# A minibinder for the sheet of S-adenosylmethionine decarboxylase

A tryptophan stands out on the target's β-sheet, with tyrosines beside it and histidines and valines spread across the neighbouring strands. The target is a bacterial S-adenosylmethionine decarboxylase proenzyme, and the binder is a 64-residue miniprotein. All structures and binding outcomes here come from computation, not from measurement.

Target sequence: MVENKYIFHNTPAADRGLEQNHSDSNALGHQLMVEYYGCSPELLNDKAHIRGAMLEAASATGATVVGEVFHGFSPHGISGVVVIAESHLAIHTWPEYGYAALDLFTCGDVVDPYKGFDLLRRELGAVRFEVREFFRGRLKPLSGRIRHKPSIVEE

Starting binder: GEFKPPEFRILVIRDKKTGRVLPELPMDLHPDNIDSEETEEFFREVAKVFFPDIPEDDIELELR

The predicted pose of the binder on its target:
């Protein structure tokens, strides 16, 4: 049975009080936690391939890569981190199960983690995936609550 | 099923000399190697990418 799964979390509870003391930005932390299933075991144990795919994924998000670390574990499995400006991507692979876990943490409006997720889905040969999406930091209040005039009841 | 799901943890990197705590690094980790020396070396390499000017002896790692 193959079934893709998306789980969305619009407002992380941990950010209620933090209003972005960074240069007046409404900076949105955007996190994808991805599980890839049915991946190619050979690709998942190929450190050079995992490194290349992760660097391409980081570039596809529009982020600037600062550095990267990849390590092959005995008897198998790759762990890797790509450092991008003020954030990172992390992957860990289980070639013996055809499974990989990807954590994509991005900041800024011009960065799209779904492009990294989708590129890796293809590069790993994933048959199925599950994605959990979180947003960190509060966007400007999107509610028309700015029209918070007592004479207008919108909600 | 013998598959062990990933363990979500937060890597915290601290400069022992100044007490400065660097941005937290959440990640999913392989439960079979989470406490291994290989994983600690991997974390130290990550710390050096973020903070190449901190001497290795001054880096303190904590996995939450």
């Amino acid at each position: 049975m193959v079934e893709n799964k998306y789980i969305f979390h619009n407002t992380p509870a941990a950010d209620r009080g933090l209003e972005q003391n960074h240069s007046d930005s409404n900076a949105l932390g955007h996190q994808l936690m991805v599980e890839y299933y049915g991946c190619s075991p050979e690709l998942l144990n190929d450190k050079a391939h995992i490194r290349g795919a992760m660097l391409e994924a980081a570039s596809a998000t529009g982020a600037t890569v600062v550095g990267e670390v990849f390590h092959g574990f005995s008897p198998h499995g790759i762990s890797g981190v790509v450092v991008i400006a003020e954030s990172h991507l992390a992957i860990h692979t289980w070639p013996e199960y055809g499974y990989a876990a990807l954590d994509l943490f991005t900041c800024g409006d011009v960065v799209d983690p779904y492009k990294g997720f989708d590129l890796l889905r293809r590069e790993l040969g994933a048959v199925r995936f599950e994605v959990r999406e979180f947003f960190r930091g509060r966007l400007k209040p999107l509610s028309g609550r700015i029209r918070h005039k007592p004479s207008i009841v919108e909600e | 099923g013998e598959f062990k799901p990933p363990e979500f943890r937060i890597l915290v990197i601290r400069d022992k000399k100044t007490g400065r705590v660097l941005p937290e690094l959440p990640m999913d980790l392989h439960p079979d190697n989470i406490d291994s020396e290989e994983t600690e070396e991997f974390f130290r390499e990550v710390a050096k990418v973020f903070f190449p000017d901190i001497p290795e002896d001054d880096i303190e790692l904590e996995l939450r």

At the start, the binder's N-terminal loop lies against target W94, Y97 and Y99. Its second strand crosses target H88, H92, A101, D103 and F105, and its helix covers target V69, H71, V81 and V83. Each round makes replacements in the template, meaning the best design so far, and is compared with it.

## The second strand and the helix

Round 1 makes L25H/P26F, and the binder is predicted to track the template closely. Binder H25 keeps the leucine's contact with target H88 and adds a hydrogen bond, while F26 reaches target Q31, M33 and R136 instead of F105. The new contacts bring no net gain, and the template stays.

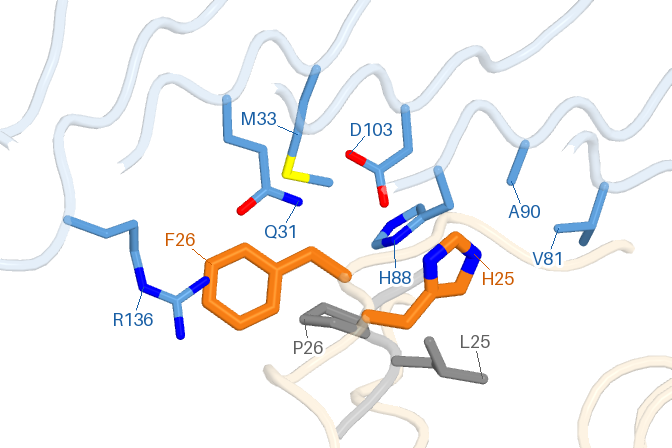
L25H/P26F near target Q31, M33, H88 and R136, with old side chains in gray, new ones in orange and target residues in blue. Throughout, dashed lines are the polar contacts of just the one model drawn; only those that persist from model to model count as bonds in the text.

With E38K in round 2, the modelled hold on the target stays about the same. The lysine lies against target H71 and F73 as the glutamate does, and binder E45 gains a hydrogen bond to target H71. The sign of the charge seems to matter little here, and E38 is retained.

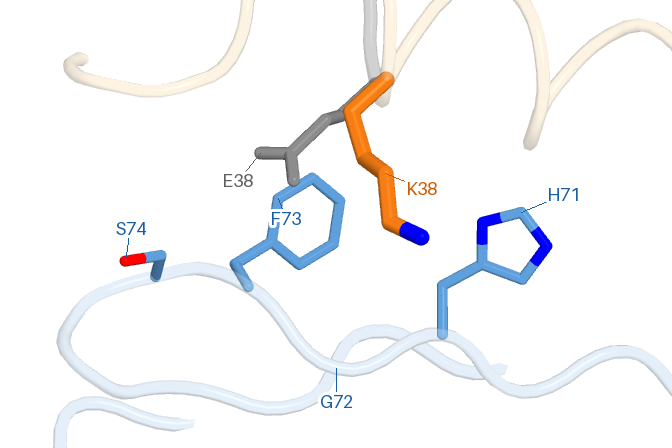
E38K beside target H71 and F73.

Round 3, F42S, is predicted to hurt binding severely. Binder F42 covers target V69, S79, G80 and V81, and with serine the model finds no reliable placement. A small polar group probably leaves this largely nonpolar patch poorly covered.

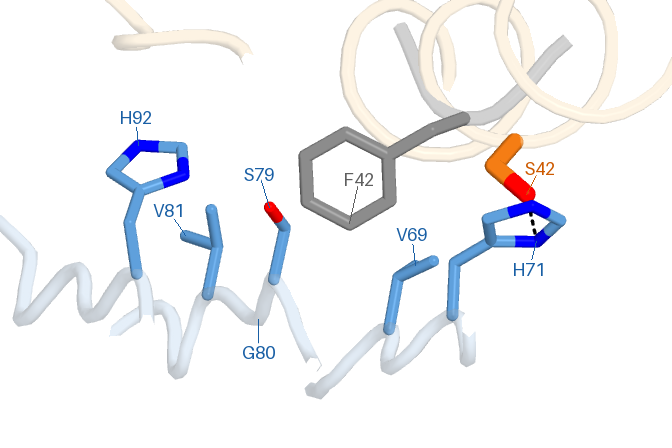
F42S with target V69, S79, G80 and V81.

Under D28V in round 4, the computed interaction is essentially unaffected. Valine keeps the contact with target A101, removes a negative charge close to target D103, and moves the backbone hydrogen bond from D103 to target H92. Relieving the charge clash is apparently not enough, and the template is unchanged.

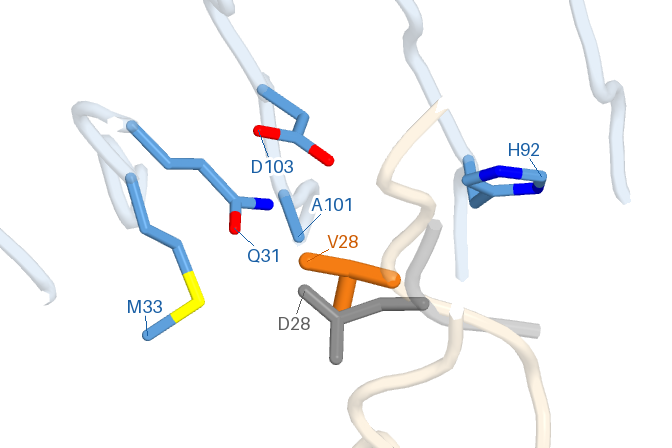
D28V among target H92, A101 and D103.

Round 5 tests E45Y, whose predicted effect on binding is unfavorable. Binder E45 rests on target V69, but the tyrosine variant has no dependable pose. The rigid ring may fit less well than a flexible chain.

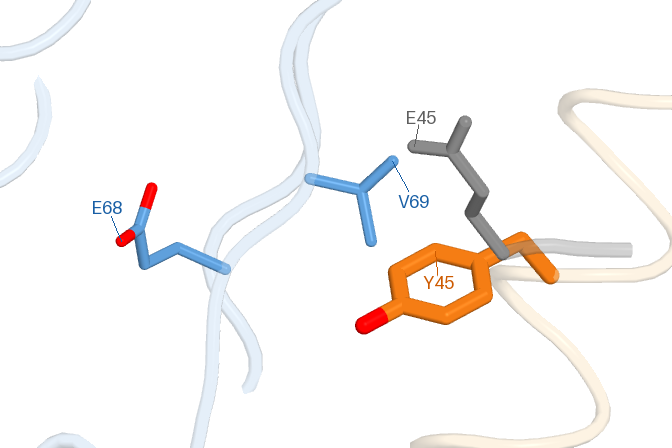
E45Y next to target E68 and V69.

## The strands and the N-terminal loop

With P23Y included in round 6, the binder is expected to outbind the template. Binder P23 has no steady contact, whereas tyrosine both lies against target H88 and hydrogen-bonds to it, a natural pairing for a hydroxyl-bearing ring and a histidine. The pose shifts, bringing binder F50 to target H88 and P26 to target Q31. This design becomes the template.

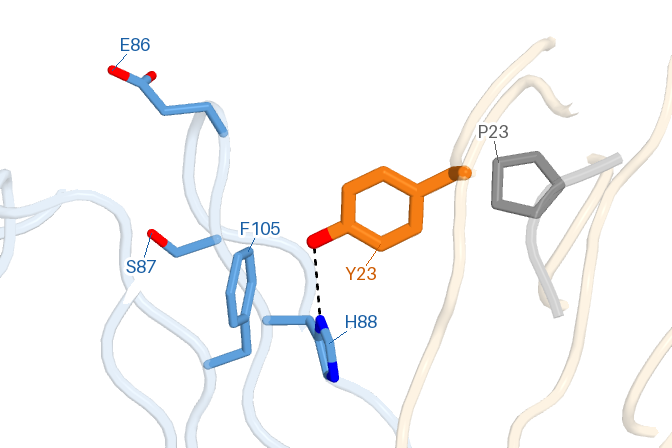
P23Y near target S87, H88 and F105.

Round 7 introduces I10M, and the predicted grip holds. Neither side chain at this first-strand position touches the target consistently. The pose moves and binder E38 loses a hydrogen bond to target H71, at no evident cost. The replacement is not kept.

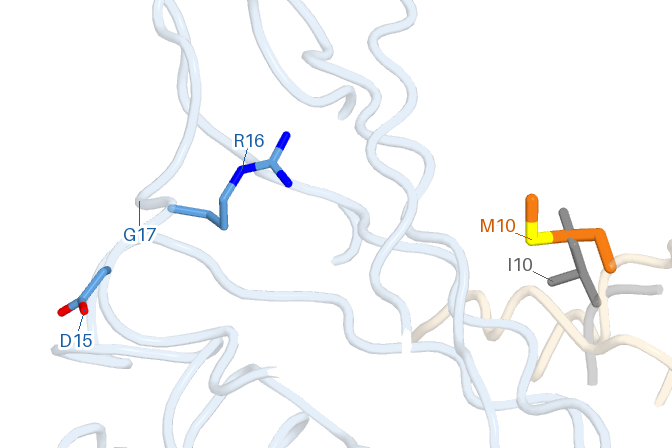
I10M with target D15, R16 and G17.

F3W, in round 8, seems not to matter for modelled binding. Binder F3 already meets target W94 and Y97; tryptophan adds target Y99 and a backbone hydrogen bond to Y97. The larger ring earns no advantage, so F3 stays.

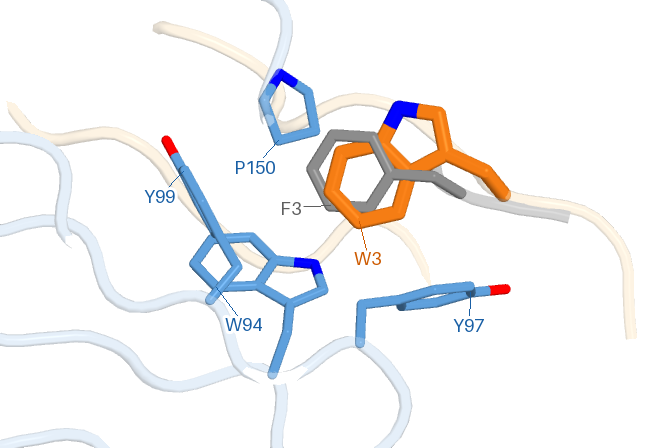
F3W against target W94, Y97 and Y99.

## The helix and the loop before it

Under E40W in round 9, the predicted interaction is about the same. Neither residue at this helix position engages the target steadily, and binder P31 slips off target W94 without apparent penalty. The template stands.

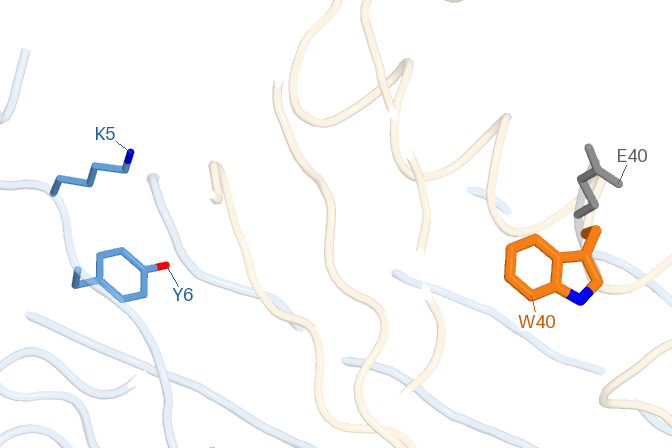
E40W with target K5 and Y6.

Round 10 combines E45Y/F50N, and the computed effect is strongly unfavorable. In the template, binder E45 touches target V69 and F50 sits on target V83 and H88; the variant cannot be placed with confidence. Asparagine plausibly gives up useful nonpolar contact, but E45Y already fares worse alone, so the loss cannot be pinned on position 50.

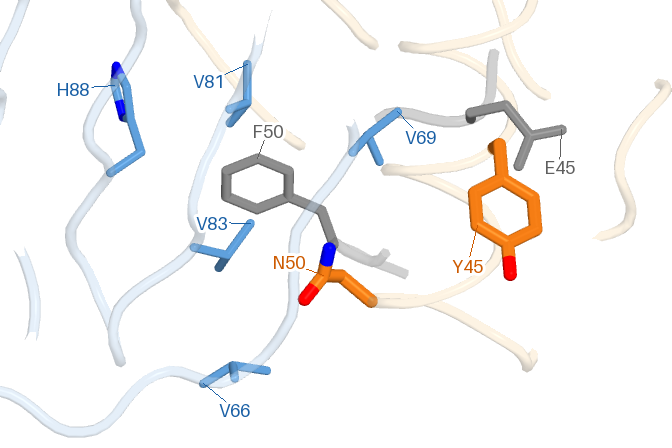
E45Y/F50N, laid onto the earlier design's pose, near target V69, V83 and H88.

With N33D/E40I in round 11, the binder is predicted to underperform the template. Binder D33 touches target F73 as the asparagine does, and position 40 stays out of contact. The pose shifts, separating binder P31 from target W94 and breaking the E38 hydrogen bond to target H71. Each loss is tolerated in an earlier round, so the contacts do not clearly explain the result.

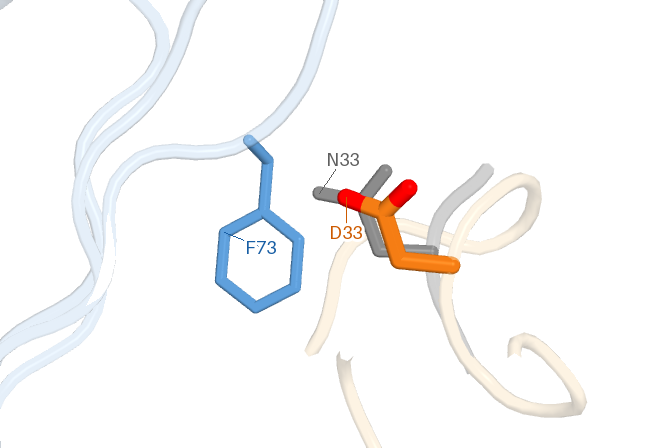
N33D beside target F73.

Round 12 brings E38D/V49H, and the modelled hold loosens sharply, with no credible pose left. In the template, binder E38 hydrogen-bonds to target H71, and V49 nestles among target G67, V69 and V83. Aspartate may be too short, or histidine too bulky and polar; the pair does not tell these apart.

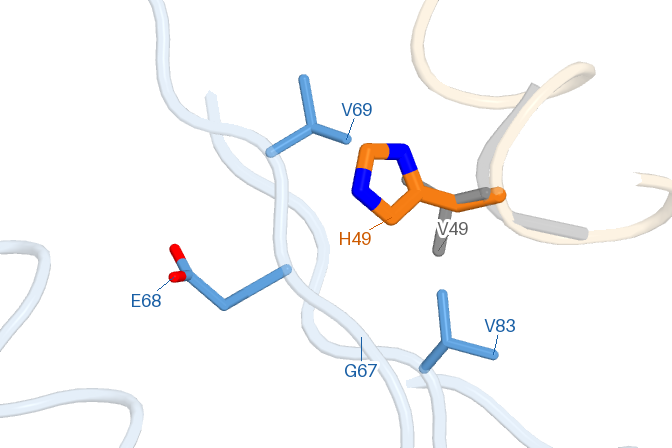
V49H with target G67, V69 and V83.

D35W/V49W, in round 13, is predicted to hurt binding badly. Binder position 35 has no steady contact either way. W49 keeps target G67 and V83 but trades V69 for V66, and in the shifted pose binder D28 loses its backbone hydrogen bond to target D103. Crowding at position 49 would fit this round and the previous one, though neither isolates it.

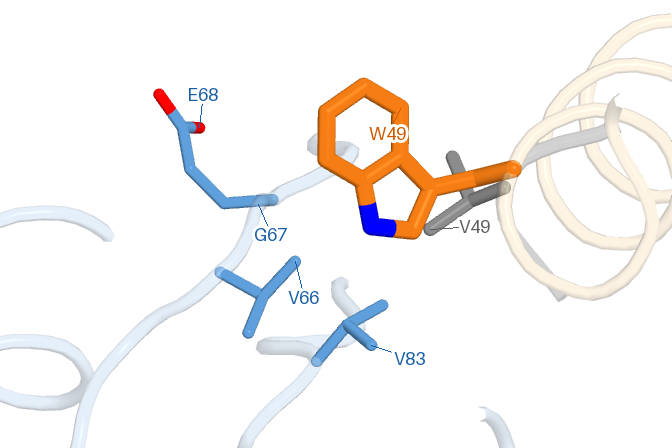
V49W near target V66, G67 and V83, with the old binder laid onto the new pose.

Under H30S/E45Q in round 14, the computed interaction is favored. Binder S30 stays against target W94, without the histidine's hydrogen bonds to W94 and target E96, and Q45 keeps the contact with target V69. As the pose shifts, binder D28 leaves the like-charged target D103 and makes a backbone hydrogen bond to target H92. The smaller residue may let the strand settle better, but the credit is shared. Both replacements enter the template.

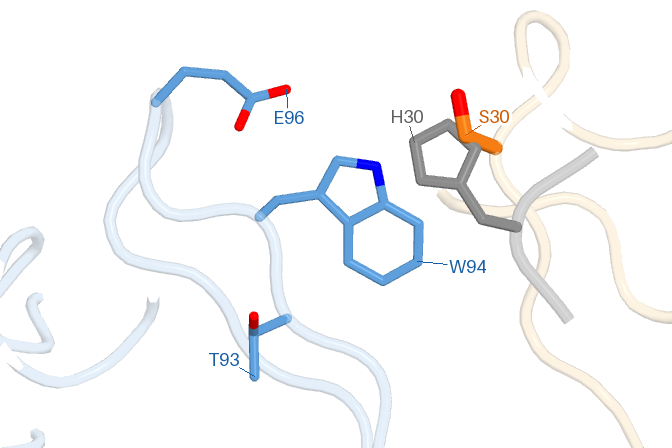
H30S beside target T93, W94 and E96.

## The centre of the sheet and the helix face

Round 15 pairs P26V/V46K, with a strongly unfavorable predicted effect. Binder P26 touches target D103 and V46 lies on target V69 and V81 in the template, while the variant has no trustworthy placement. Burying a lysine against valines is a likely cost, although losing the proline may contribute.

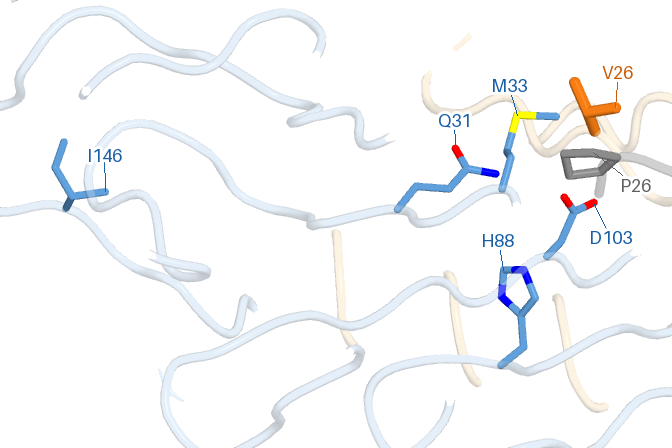
P26V near target Q31, M33 and D103.

With D28P in round 16, the binder is predicted to outbind the template. Proline gives up the backbone hydrogen bond to target H92, but fits against target A90, I91, H92 and A101. The pose shifts, bringing binder P6 to target A101 and S30 to target H92. Since valine makes no difference here in an earlier template, the ring's shape or stiffness may matter more than loss of charge. P28 is carried forward.

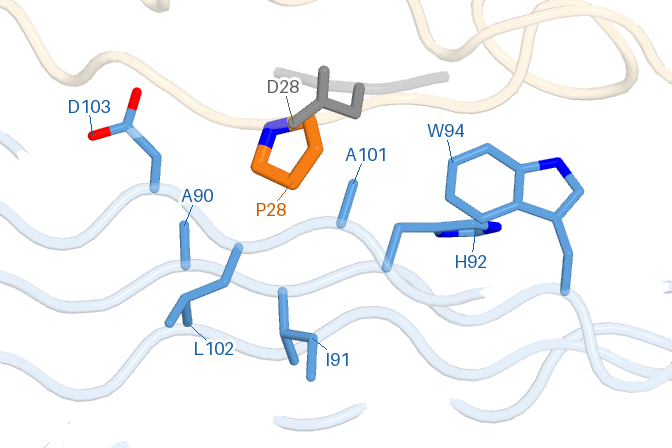
D28P among target A90, I91, H92 and A101.

Round 17 makes F3L/F42Y, and the modelled hold loosens. Binder L3 keeps target Y97 and Y99 and adds W94. Y42 hydrogen-bonds to the backbone of target G80 but loses target F70 and V81. A hydroxyl may suit this patch poorly, as with serine, though the leucine could also be responsible.

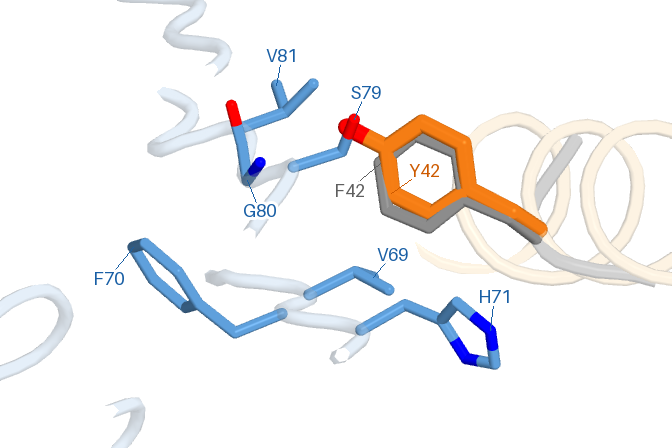
F42Y with target V69, F70, G80 and V81.

N33R/F42V, in round 18, is predicted to help binding. Binder R33 keeps target F73, extends to W94 and hydrogen-bonds to the backbone of target T93. V42 retains only target H71 from the phenylalanine's broad footprint. In the shifted pose, binder P26 meets target M33 and D103, and M27 meets target H92, while P28 leaves target A90 and I91. Arginine's reach and a smaller, still nonpolar residue at 42 may both contribute. The pair joins the template.

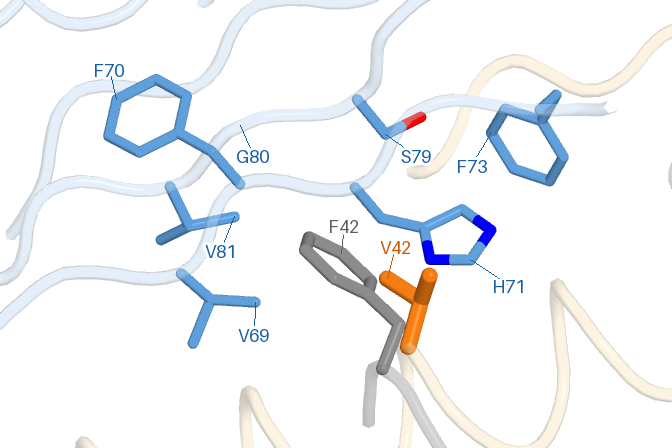
F42V near target V69, H71 and V81.

## The N-terminal loop

Under F3Y/P6V in round 19, the predicted interaction is about unchanged. Binder Y3 loses steady contact with target Y97 and Y99, while V6 keeps the proline's contacts with target W94 and Y99. With the pose shifted, binder K4 forms a salt bridge with target E35 and P5 meets target Y97, perhaps compensating. The template stays.

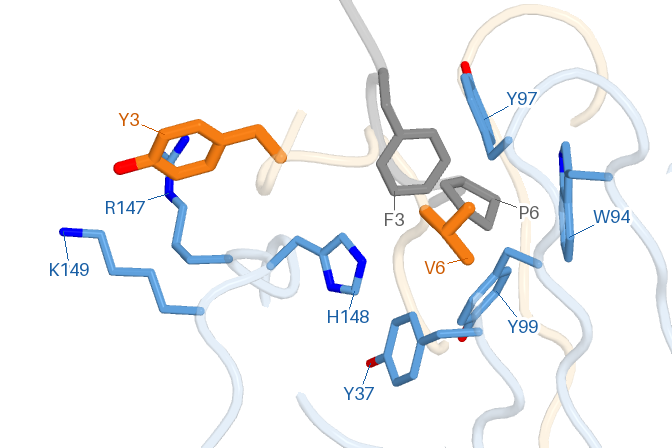
F3Y/P6V near target W94, Y97 and Y99.

## The assembled interface

The best design is that of round 18, carrying P23Y/D28P/H30S/N33R/F42V/E45Q. It is predicted to bind far better than the start, with a confidently modelled interface.

Final binder: GEFKPPEFRILVIRDKKTGRVLYELPMPLSPDRIDSEETEEVFRQVAKVFFPDIPEDDIELELR

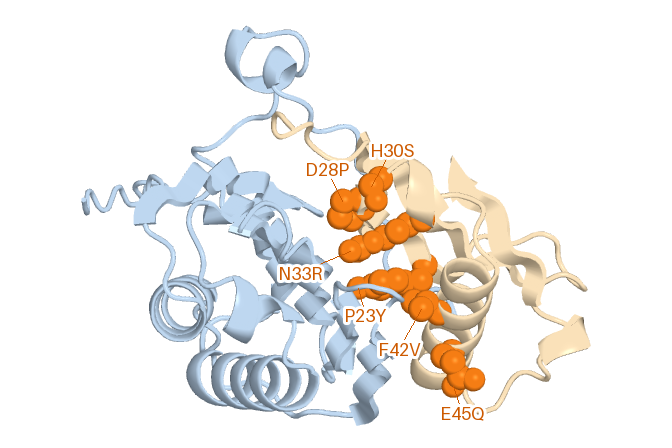
The whole final complex, with the target in pale blue, the binder in pale orange and side chains that differ from the start as orange spheres.

## What the target wants

On the binder's second strand, the predictions favor tyrosine at 23, packing and hydrogen-bonding with target H88, and proline at 28, over target H92, W94 and A101. These are the gains shown by single replacements. In the following loop, they favor a small serine at 30 against target W94 and a long arginine at 33 spanning target F73 and W94, each supported only as part of a pair.

On the helix, the predictions favor a nonpolar face, with V42 on target H71, V46 on V81, V49 by G67, V69 and V83, and F50 on V81, V83 and H88. Position 42 need not be aromatic, at least alongside R33. Flexible polar chains suit the edges, with E38 at target H71 and Q45 at target V69. Binder F3 and P6 cover the target's aromatic cluster, and that loop tolerates some variation.

The predictions argue against serine at 42 and tyrosine at 45. Paired replacements also cast doubt on tyrosine at 42, lysine at 46, bulky rings at 49 and asparagine at 50. Replacements away from the contact surface offer no computed gain, and an added hydrogen bond does not guarantee one.